# A nanobody against a DUF7668 domain protein

The starting design was a nanobody modelled against a DUF7668 domain-containing protein from an unclassified Emticicia, where it lay across a helix, a set of strands and the adjoining loops.

Target sequence: MKKNNIEKILKKVVEYLTDGNYNLVYENDKNKRLSIAEIETAIKEYNGTISFPPNNAFDNFYDYNDESSNENFIEFNLWFDNSESDLTLSITIYETGEYSIEDIHVL

Starting nanobody: QVQLVESGGGLVRTGGSLRLSCAASGSISSSYHWKWYRQAPGLQREWIATIYNSGAVRYASSVEGRFTGSRENEETVYLYLNNLEPEDTAVYYCEVYNQRTGDSYWGQGTQVTVSS

Predicted structure:
Amino acid sequence: MKKNNIEKILKKVVEYLTDGNYNLVYENDKNKRLSIAEIETAIKEYNGTISFPPNNAFDNFYDYNDESSNENFIEFNLWFDNSESDLTLSITIYETGEYSIEDIHVL
Amino acid sequence: QVQLVESGGGLVRTGGSLRLSCAASGSISSSYHWKWYRQAPGLQREWIATIYNSGAVRYASSVEGRFTGSRENEETVYLYLNNLEPEDTAVYYCEVYNQRTGDSYWGQGTQVTVSS
């Protein structure tokens, strides 16, 4: 999957999380591995206030699949208090533009 | 192939306590997380706790402060149920989940019944 397609979906999900729109994260989640309560708890229990990353942060994610894959497992560090944190969003992004949240936790 | 078995359920009065166990057929690698769920009759399965390999535990707000999860070792986790209420009556399930592979294994559940 091309990097730009991954970044587009990742930005949308991170925007939902930053805005506290946990229902939207859940409703658009293909596999719904985490409940709304699990998503909300992961964000709210972490120390600090979630903040939207600078645009260049979306150039730096771990992609565990190659560009030819039609689904890619991604790890992206969420930002709190305008700083990169160790709270990691683990997400599968599909060529269709869908996503599945796998977990949100400190690796 | 991993097999999980929950145990420790039973009938208890309001305000009582129980300890649930989830035992695996072998050692669970550090890539897996342990999760507790419950399902009351006619309701959807509800997440109640996640126990990470680090020992960190997250709780659903409905059980926070009353339930305590702990990891005994690579084969066993516990869930301590305190100050039980009739609304806690459910079948309690254990799951192990690997976020990188998508592998998931479930136990068959243990019944908890809280009488008034």

Residues are numbered sequentially along each chain, not by an antibody scheme. All structures here were computed, so every effect on binding is a prediction and not a measurement.

On the target's helix, the binder's framework Trp47 rested against Ala37, Glu38 and Thr41. Lys35 of CDR1 formed a salt bridge with target Glu38, while lying near the like-charged target Arg33. Arg58 of CDR2 reached from the helix to the backbone of target Ile104, and the binder's His33 and Tyr52 hydrogen-bonded to target Asp103.

In CDR3, Glu95 and Tyr97 met target Arg33, Gln99 lay over the strand bearing target Glu102, Asp103 and His105, and Arg100 reached target Tyr64, Phe73 and Glu75. Each step swapped binder residues in the baseline, the best design up to that point.

## Step 1: G102R

The G102R swap in CDR3 was predicted to strengthen binding. Glycine had made no lasting contact, whereas the binder's Arg102 formed a salt bridge with target Glu71, hydrogen-bonded to Tyr94 and lay against Glu102. A long, positive side chain probably suited these acidic strands. The variant became the baseline.

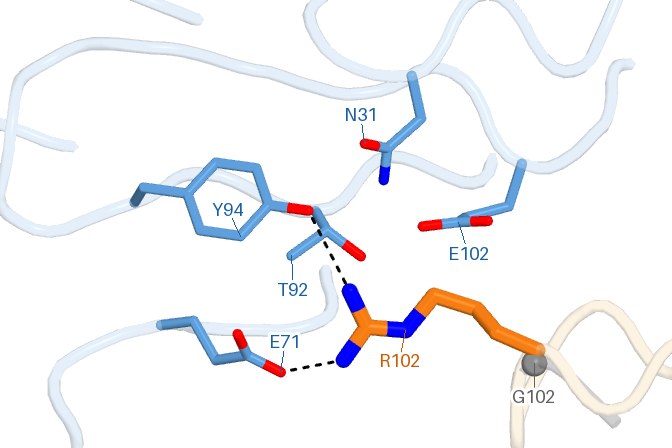
G102R near target Glu71, Tyr94 and Glu102, with the old side chain gray, the new one orange and target residues blue. Dashes in these pictures mark polar contacts in a single prediction; the text follows the consensus of the predictions, so the two can differ.

## Step 2: V57I

For V57I, in CDR2, the predicted effect was positive. Neither valine nor the slightly larger isoleucine touched the target consistently. The binder's Gln99 regained its close fit against target His105, but the contacts offered no direct explanation for the gain. Ile57 was carried forward.

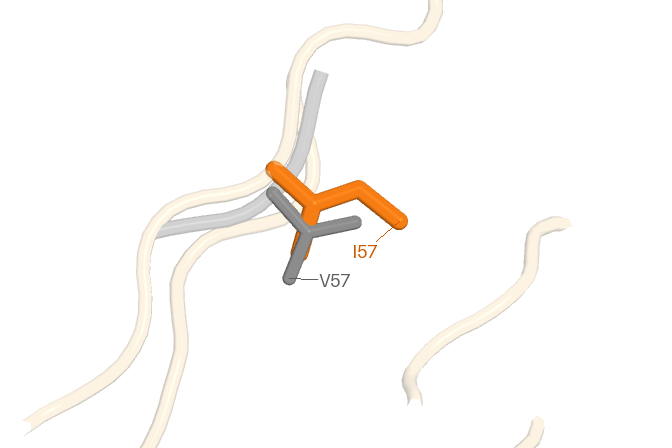
V57I, with no target residue near enough to be drawn.

## Step 3: Y52H/Y97F

Combining Y52H in CDR2 with Y97F in CDR3 was predicted to weaken binding greatly. Tyr52 had hydrogen-bonded to target Asp103 and lain against His105, while Tyr97 had rested on target Arg33 and hydrogen-bonded to Glu102. Neither replacement held a contact, the pose shifted, and the binder's Glu95 lost its salt bridge to target Arg33.

Both swaps removed a tyrosine hydroxyl, but their effects could not be separated. The baseline stood.

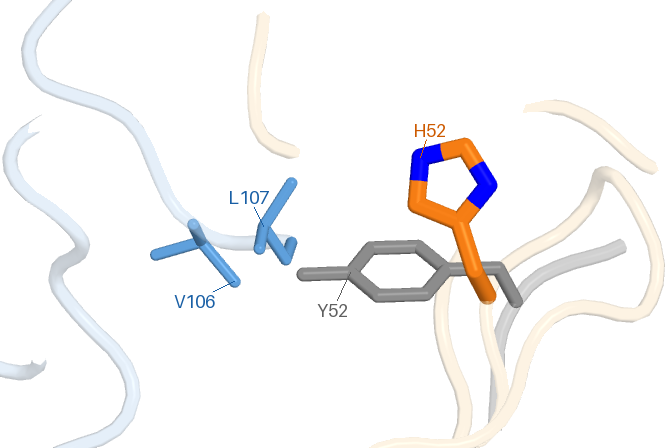
Y52H near target Val106 and Leu107, with the old binder laid onto the new pose.

## Step 4: T50A/E95Y

The predicted effect of T50A in CDR2 together with E95Y in CDR3 was strongly negative. Thr50 had only grazed target Glu38, whereas Glu95 had paired with target Arg33. The variant could not be placed reliably and was dropped. Losing the charge pair was a plausible cause, although neither swap was tested alone.

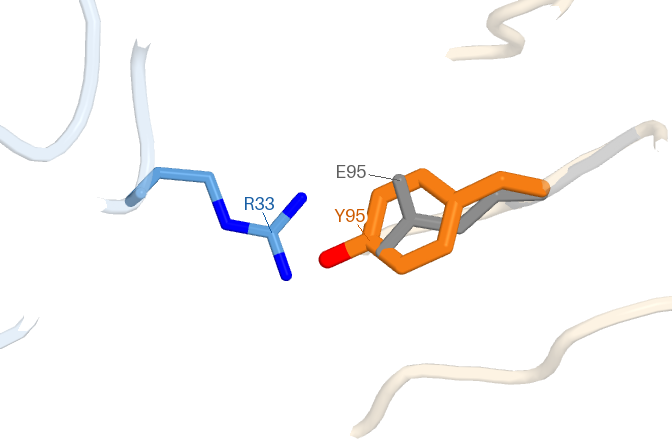
E95Y beside target Arg33, with the variant laid onto the earlier design's pose.

## Step 5: S54D/Q99R

Together, S54D in CDR2 and Q99R in CDR3 were predicted to strengthen binding. Ser54 had lacked a regular partner, but Asp54 lay against target His105 and hydrogen-bonded to it. Arg99 gave up glutamine's contacts with target Glu102 and His105 and formed a salt bridge with Asp103. The binder's Arg58 also gained a hydrogen bond to target His105.

The pair appeared to give the target's histidine and aspartate each a complementary partner. Neither swap could be credited alone, and both entered the baseline.

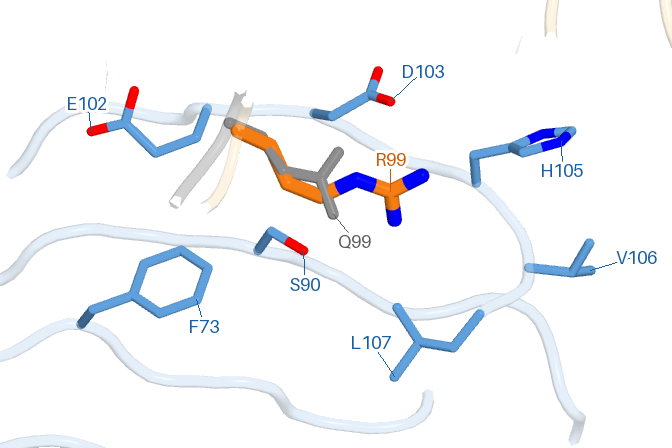
Q99R among target residues including Phe73, Glu102, Asp103 and His105.

## Step 6: Y97V

Y97V, in CDR3, was predicted to weaken binding severely. No dependable pose emerged. Valine is short and has no hydroxyl, so it probably could neither cover target Arg33 nor reach Glu102 as tyrosine had. Tyr97 stayed.

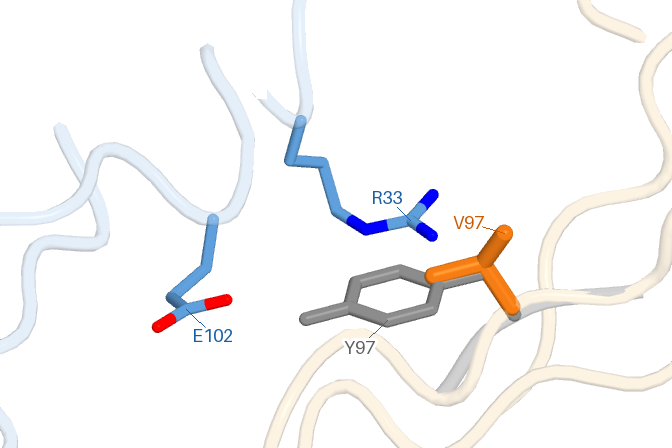
Y97V with target Arg33 and Glu102, the variant laid onto the earlier design's pose.

## Step 7: Y97S

With Y97S at the same position, the predicted effect was strongly negative. Serine hydrogen-bonded to target Arg33 but lost the link to Glu102. The binder's Glu95 also lost its salt bridge, and Asp54 no longer fitted closely against target His105. A hydroxyl without the ring's reach was apparently insufficient, and the swap was discarded.

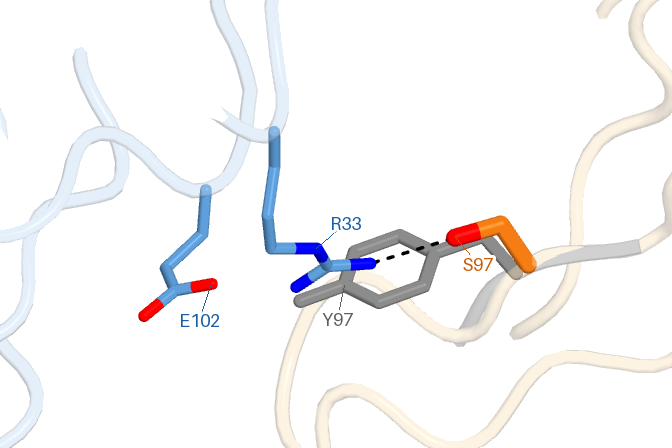
Y97S beside target Arg33 and Glu102.

## Step 8: Y97L

A large predicted weakening of binding followed Y97L. The model found no trustworthy placement. Leucine offers more hydrophobic bulk than valine, but it lacks both a flat face for target Arg33 and a donor for Glu102, which may explain the result. The baseline was unchanged.

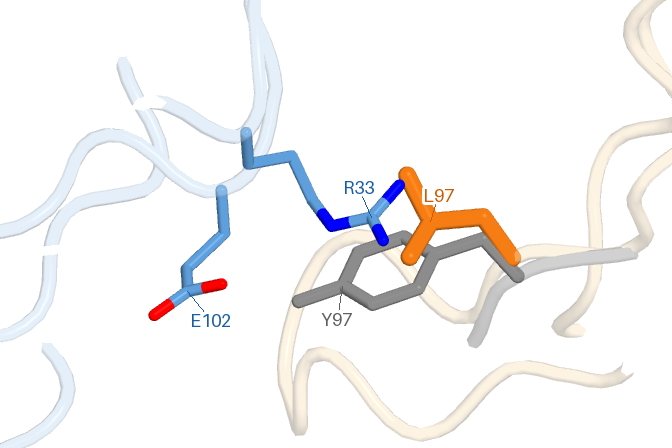
Y97L with target Arg33 and Glu102, the variant laid onto the earlier design's pose.

## Step 9: Y97K

The Y97K swap was predicted to weaken binding sharply. The nanobody adopted a different pose, in which Lys97 hydrogen-bonded to the backbone of target Val106 and touched Leu107. Lysine might have paired with target Glu102 in the original site, but its charge was probably unwelcome beside target Arg33. Tyrosine was retained.

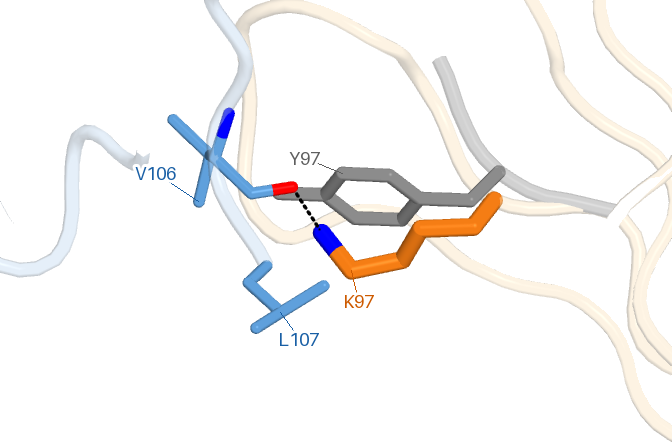
Y97K near target Val106 and Leu107, with the old binder laid onto the new pose.

## Step 10: Y97E/R99L

For the CDR3 pair Y97E/R99L, the predicted effect was heavily negative. Glutamate could in principle attract target Arg33, but it would also face the acidic Glu102, and leucine removed the charge that had paired with target Asp103. With no reliable pose, the loss could not be apportioned. Neither swap was kept.

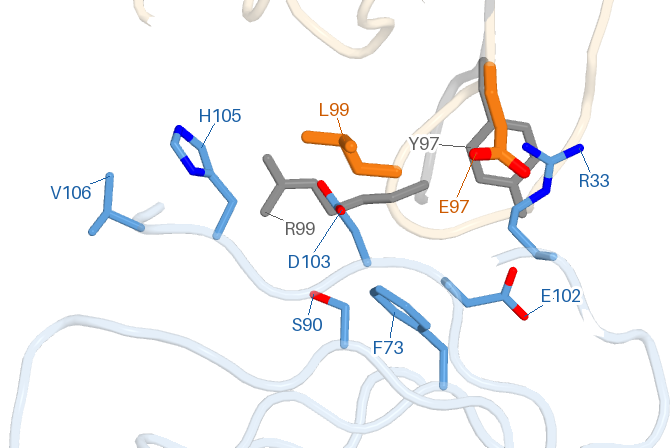
Y97E/R99L near target Arg33, Glu102 and Asp103, with the variant laid onto the earlier design's pose.

## Step 11: R99L

On its own, R99L was predicted to weaken binding greatly. Leu99 settled against target Phe73 and Glu102, but the salt bridge to Asp103 was gone. Since glutamine had also made hydrogen bonds from this position, the site seemed to prefer a polar side chain to added hydrophobic contact. Arg99 remained.

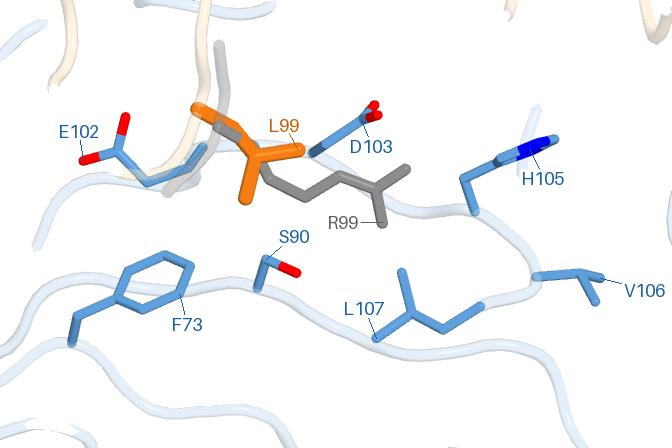
R99L among target residues including Phe73, Glu102 and Asp103.

## Step 12: Y52G

Y52G, in CDR2, had a strongly negative predicted effect. The complex could not be modelled with confidence. Glycine removed the ring that had lain against target Asp103 and His105, along with the hydrogen bond to Asp103, and it may also have loosened the loop. The baseline kept Tyr52.

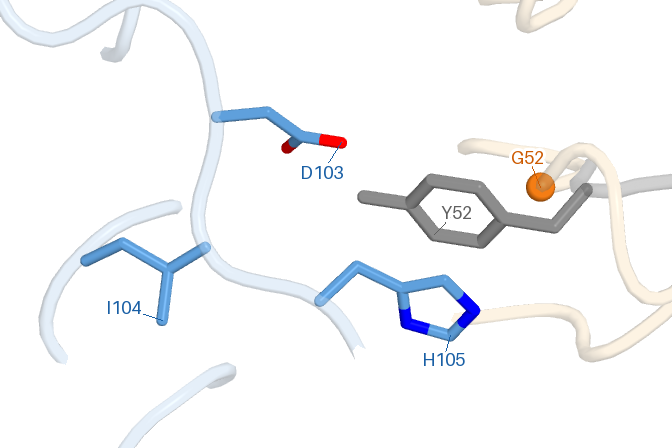
Y52G near target Asp103, Ile104 and His105, with the variant laid onto the earlier design's pose.

## Step 13: R58Q/R100F

R58Q in CDR2, joined by R100F in CDR3, was predicted to weaken binding substantially. Gln58 still touched target Thr41 but lost Ala42 and the hydrogen bonds to His105 and the Ile104 backbone. Phe100 kept arginine's contact with target Phe73 and added Tyr64. The binder's His33 regained its bond to target Asp103, while Tyr52 and Asp54 fitted less closely against the target.

The contacts pointed toward the shortening of residue 58, although no variant isolated it. Both swaps were set aside.

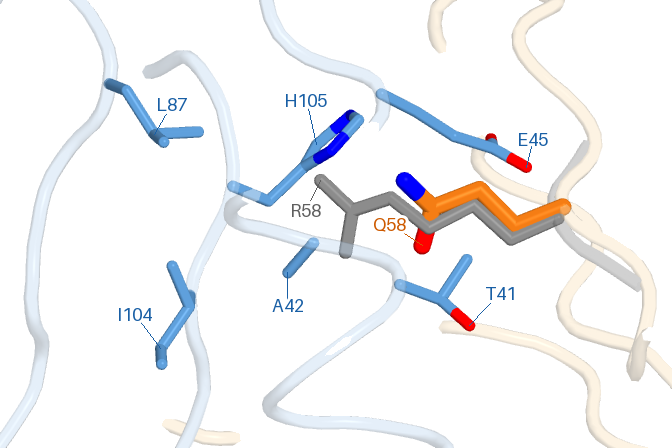
R58Q near target Thr41, Ala42, Ile104 and His105.

## Step 14: R102N

The predicted effect of R102N, in CDR3, was a large loss of binding strength. Arginine's salt bridge to target Glu71 and contact with target Glu102 disappeared, and the nanobody took another pose, with Asn102 against target Ala42. Length and charge probably both mattered, though this did not explain why the pose changed when the original glycine had supported it. Arg102 was retained.

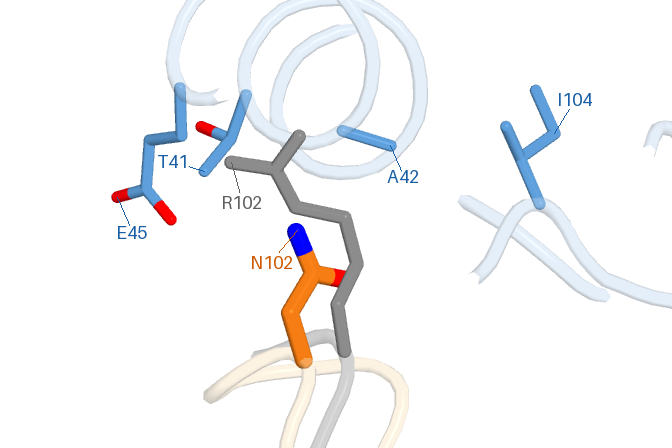
R102N near target Thr41, Ala42 and Glu45, with the old binder laid onto the new pose.

## Step 15: T50H

T50H, in CDR2, was predicted to weaken binding severely. No convincing pose was found. Threonine had made only a glancing contact with target Glu38, so crowding by the larger ring seemed likelier than the loss of an important bond. The baseline stood.

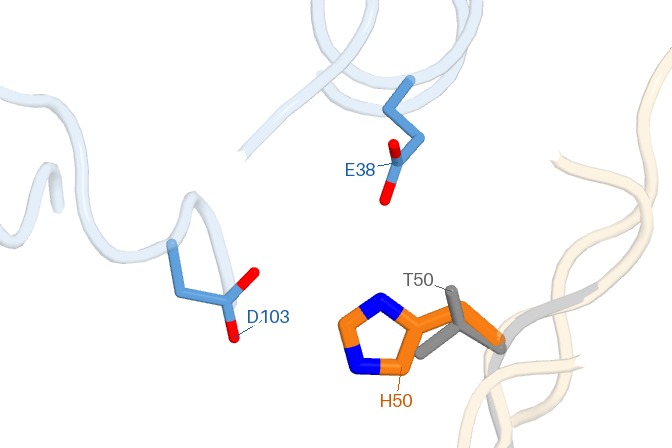
T50H near target Glu38 and Asp103, with the variant laid onto the earlier design's pose.

## Step 16: T50Q

For T50Q, the predicted effect was strongly negative. Glutamine is more flexible than histidine and could donate a hydrogen bond to target Glu38, yet the placement was again unreliable. The position may have little spare room, or threonine may support the nanobody's own structure. Thr50 stayed.

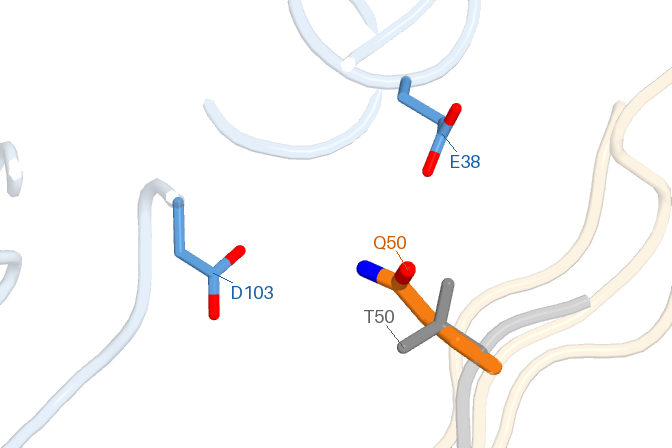
T50Q near target Glu38 and Asp103.

## Step 17: D54N

The conservative D54N swap in CDR2 was predicted to weaken binding greatly. Aspartate had hydrogen-bonded to target His105, and the similarly sized asparagine yielded no dependable pose. The carboxylate may be a better partner for histidine, but serine had been tolerated here before step 5, so the size of the loss was not fully explained. Asp54 was kept.

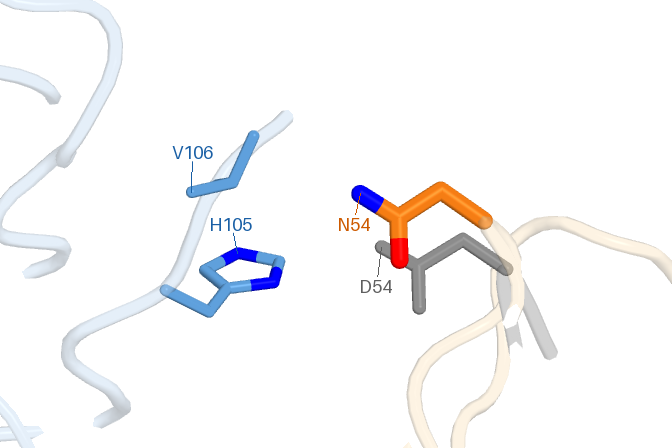
D54N beside target His105 and Val106.

## Step 18: Y52V/S104N

Pairing Y52V in CDR2 with S104N in CDR3 had a strongly negative predicted effect. Tyr52 had engaged target Asp103 and His105, while Ser104 had merely brushed target Arg33. The nanobody bound differently in the model, with neither new residue in lasting contact. Step 12 made the missing tyrosine the likelier cause, though Asn104 was never tested alone. The pair was dropped.

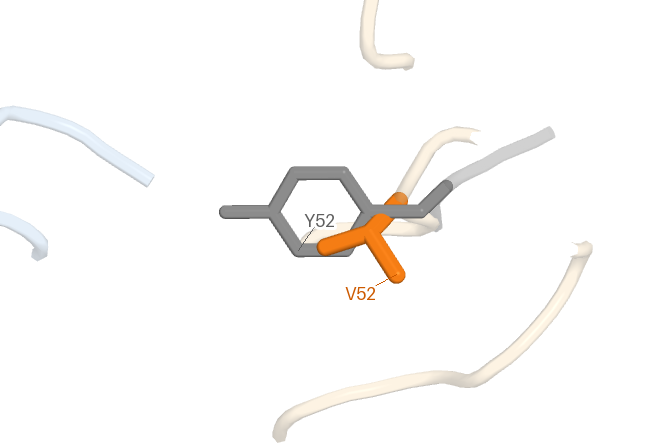
Y52V with the old binder laid onto the new pose and no target residue near enough to be drawn.

## Step 19: Y97I/R102K

The CDR3 combination Y97I/R102K was predicted to weaken binding severely. The model could not settle on a pose. Isoleucine lacked the ring and hydroxyl that had engaged target Arg33 and Glu102, while lysine kept the charge needed for target Glu71. The earlier swaps of Tyr97 suggested that its removal could account for the loss, leaving the value of lysine unknown. The baseline was unchanged.

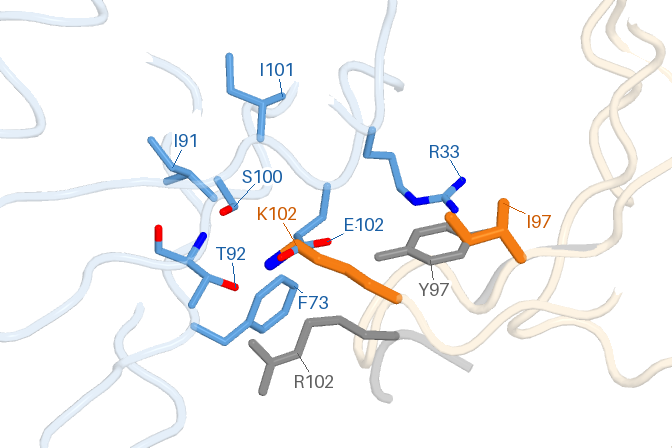
Y97I/R102K near target Arg33, Phe73 and Glu102, with the variant laid onto the earlier design's pose.

## The resulting design

The best design was the baseline reached in step 5, carrying S54D/V57I/Q99R/G102R. It was predicted to bind far more strongly than the starting nanobody, and its interface was modelled with confidence.

Final nanobody: QVQLVESGGGLVRTGGSLRLSCAASGSISSSYHWKWYRQAPGLQREWIATIYNDGAIRYASSVEGRFTGSRENEETVYLYLNNLEPEDTAVYYCEVYNRRTRDSYWGQGTQVTVSS

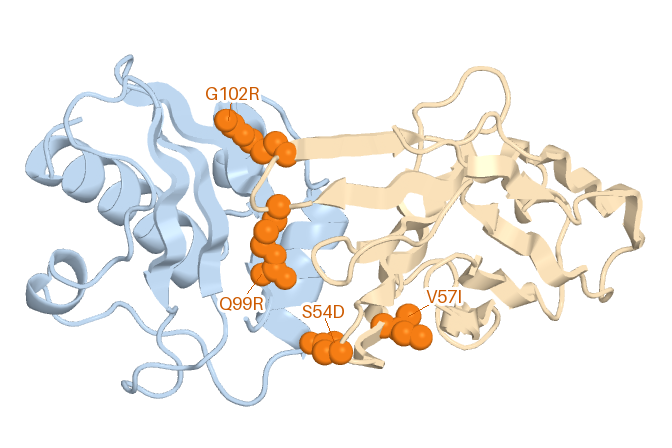
The final complex, with the target pale blue, the binder pale orange and side chains that differ from the start as orange spheres.

## What this target wants from a binder

The predictions favored tyrosine at binder positions 52 and 97, probably because it supplies both a broad ring and a distant hydroxyl. Tyr52 engaged target Asp103 and His105, and Tyr97 linked target Arg33 to Glu102. They also favored matched polar partners: the binder's Arg99 for target Asp103, Arg102 for target Glu71, and Asp54 for target His105.

Support was less direct for the binder's Glu95, paired with target Arg33, and Arg58, spanning helix and strand, since neither was changed alone. Its Trp47 and Lys35 held the helix around target Glu38 but went untested, as did the like-charge approaches of Lys35 to target Arg33 and Glu64 to target Glu45. Ile57 was favored without an evident contact.

The predictions argued against replacing either tyrosine, enlarging Thr50, putting leucine at position 99, or substituting asparagine at 54 or 102. Overall, they favored keeping the aromatic anchors and adding long, positive side chains where the target's acidic strands lay within reach.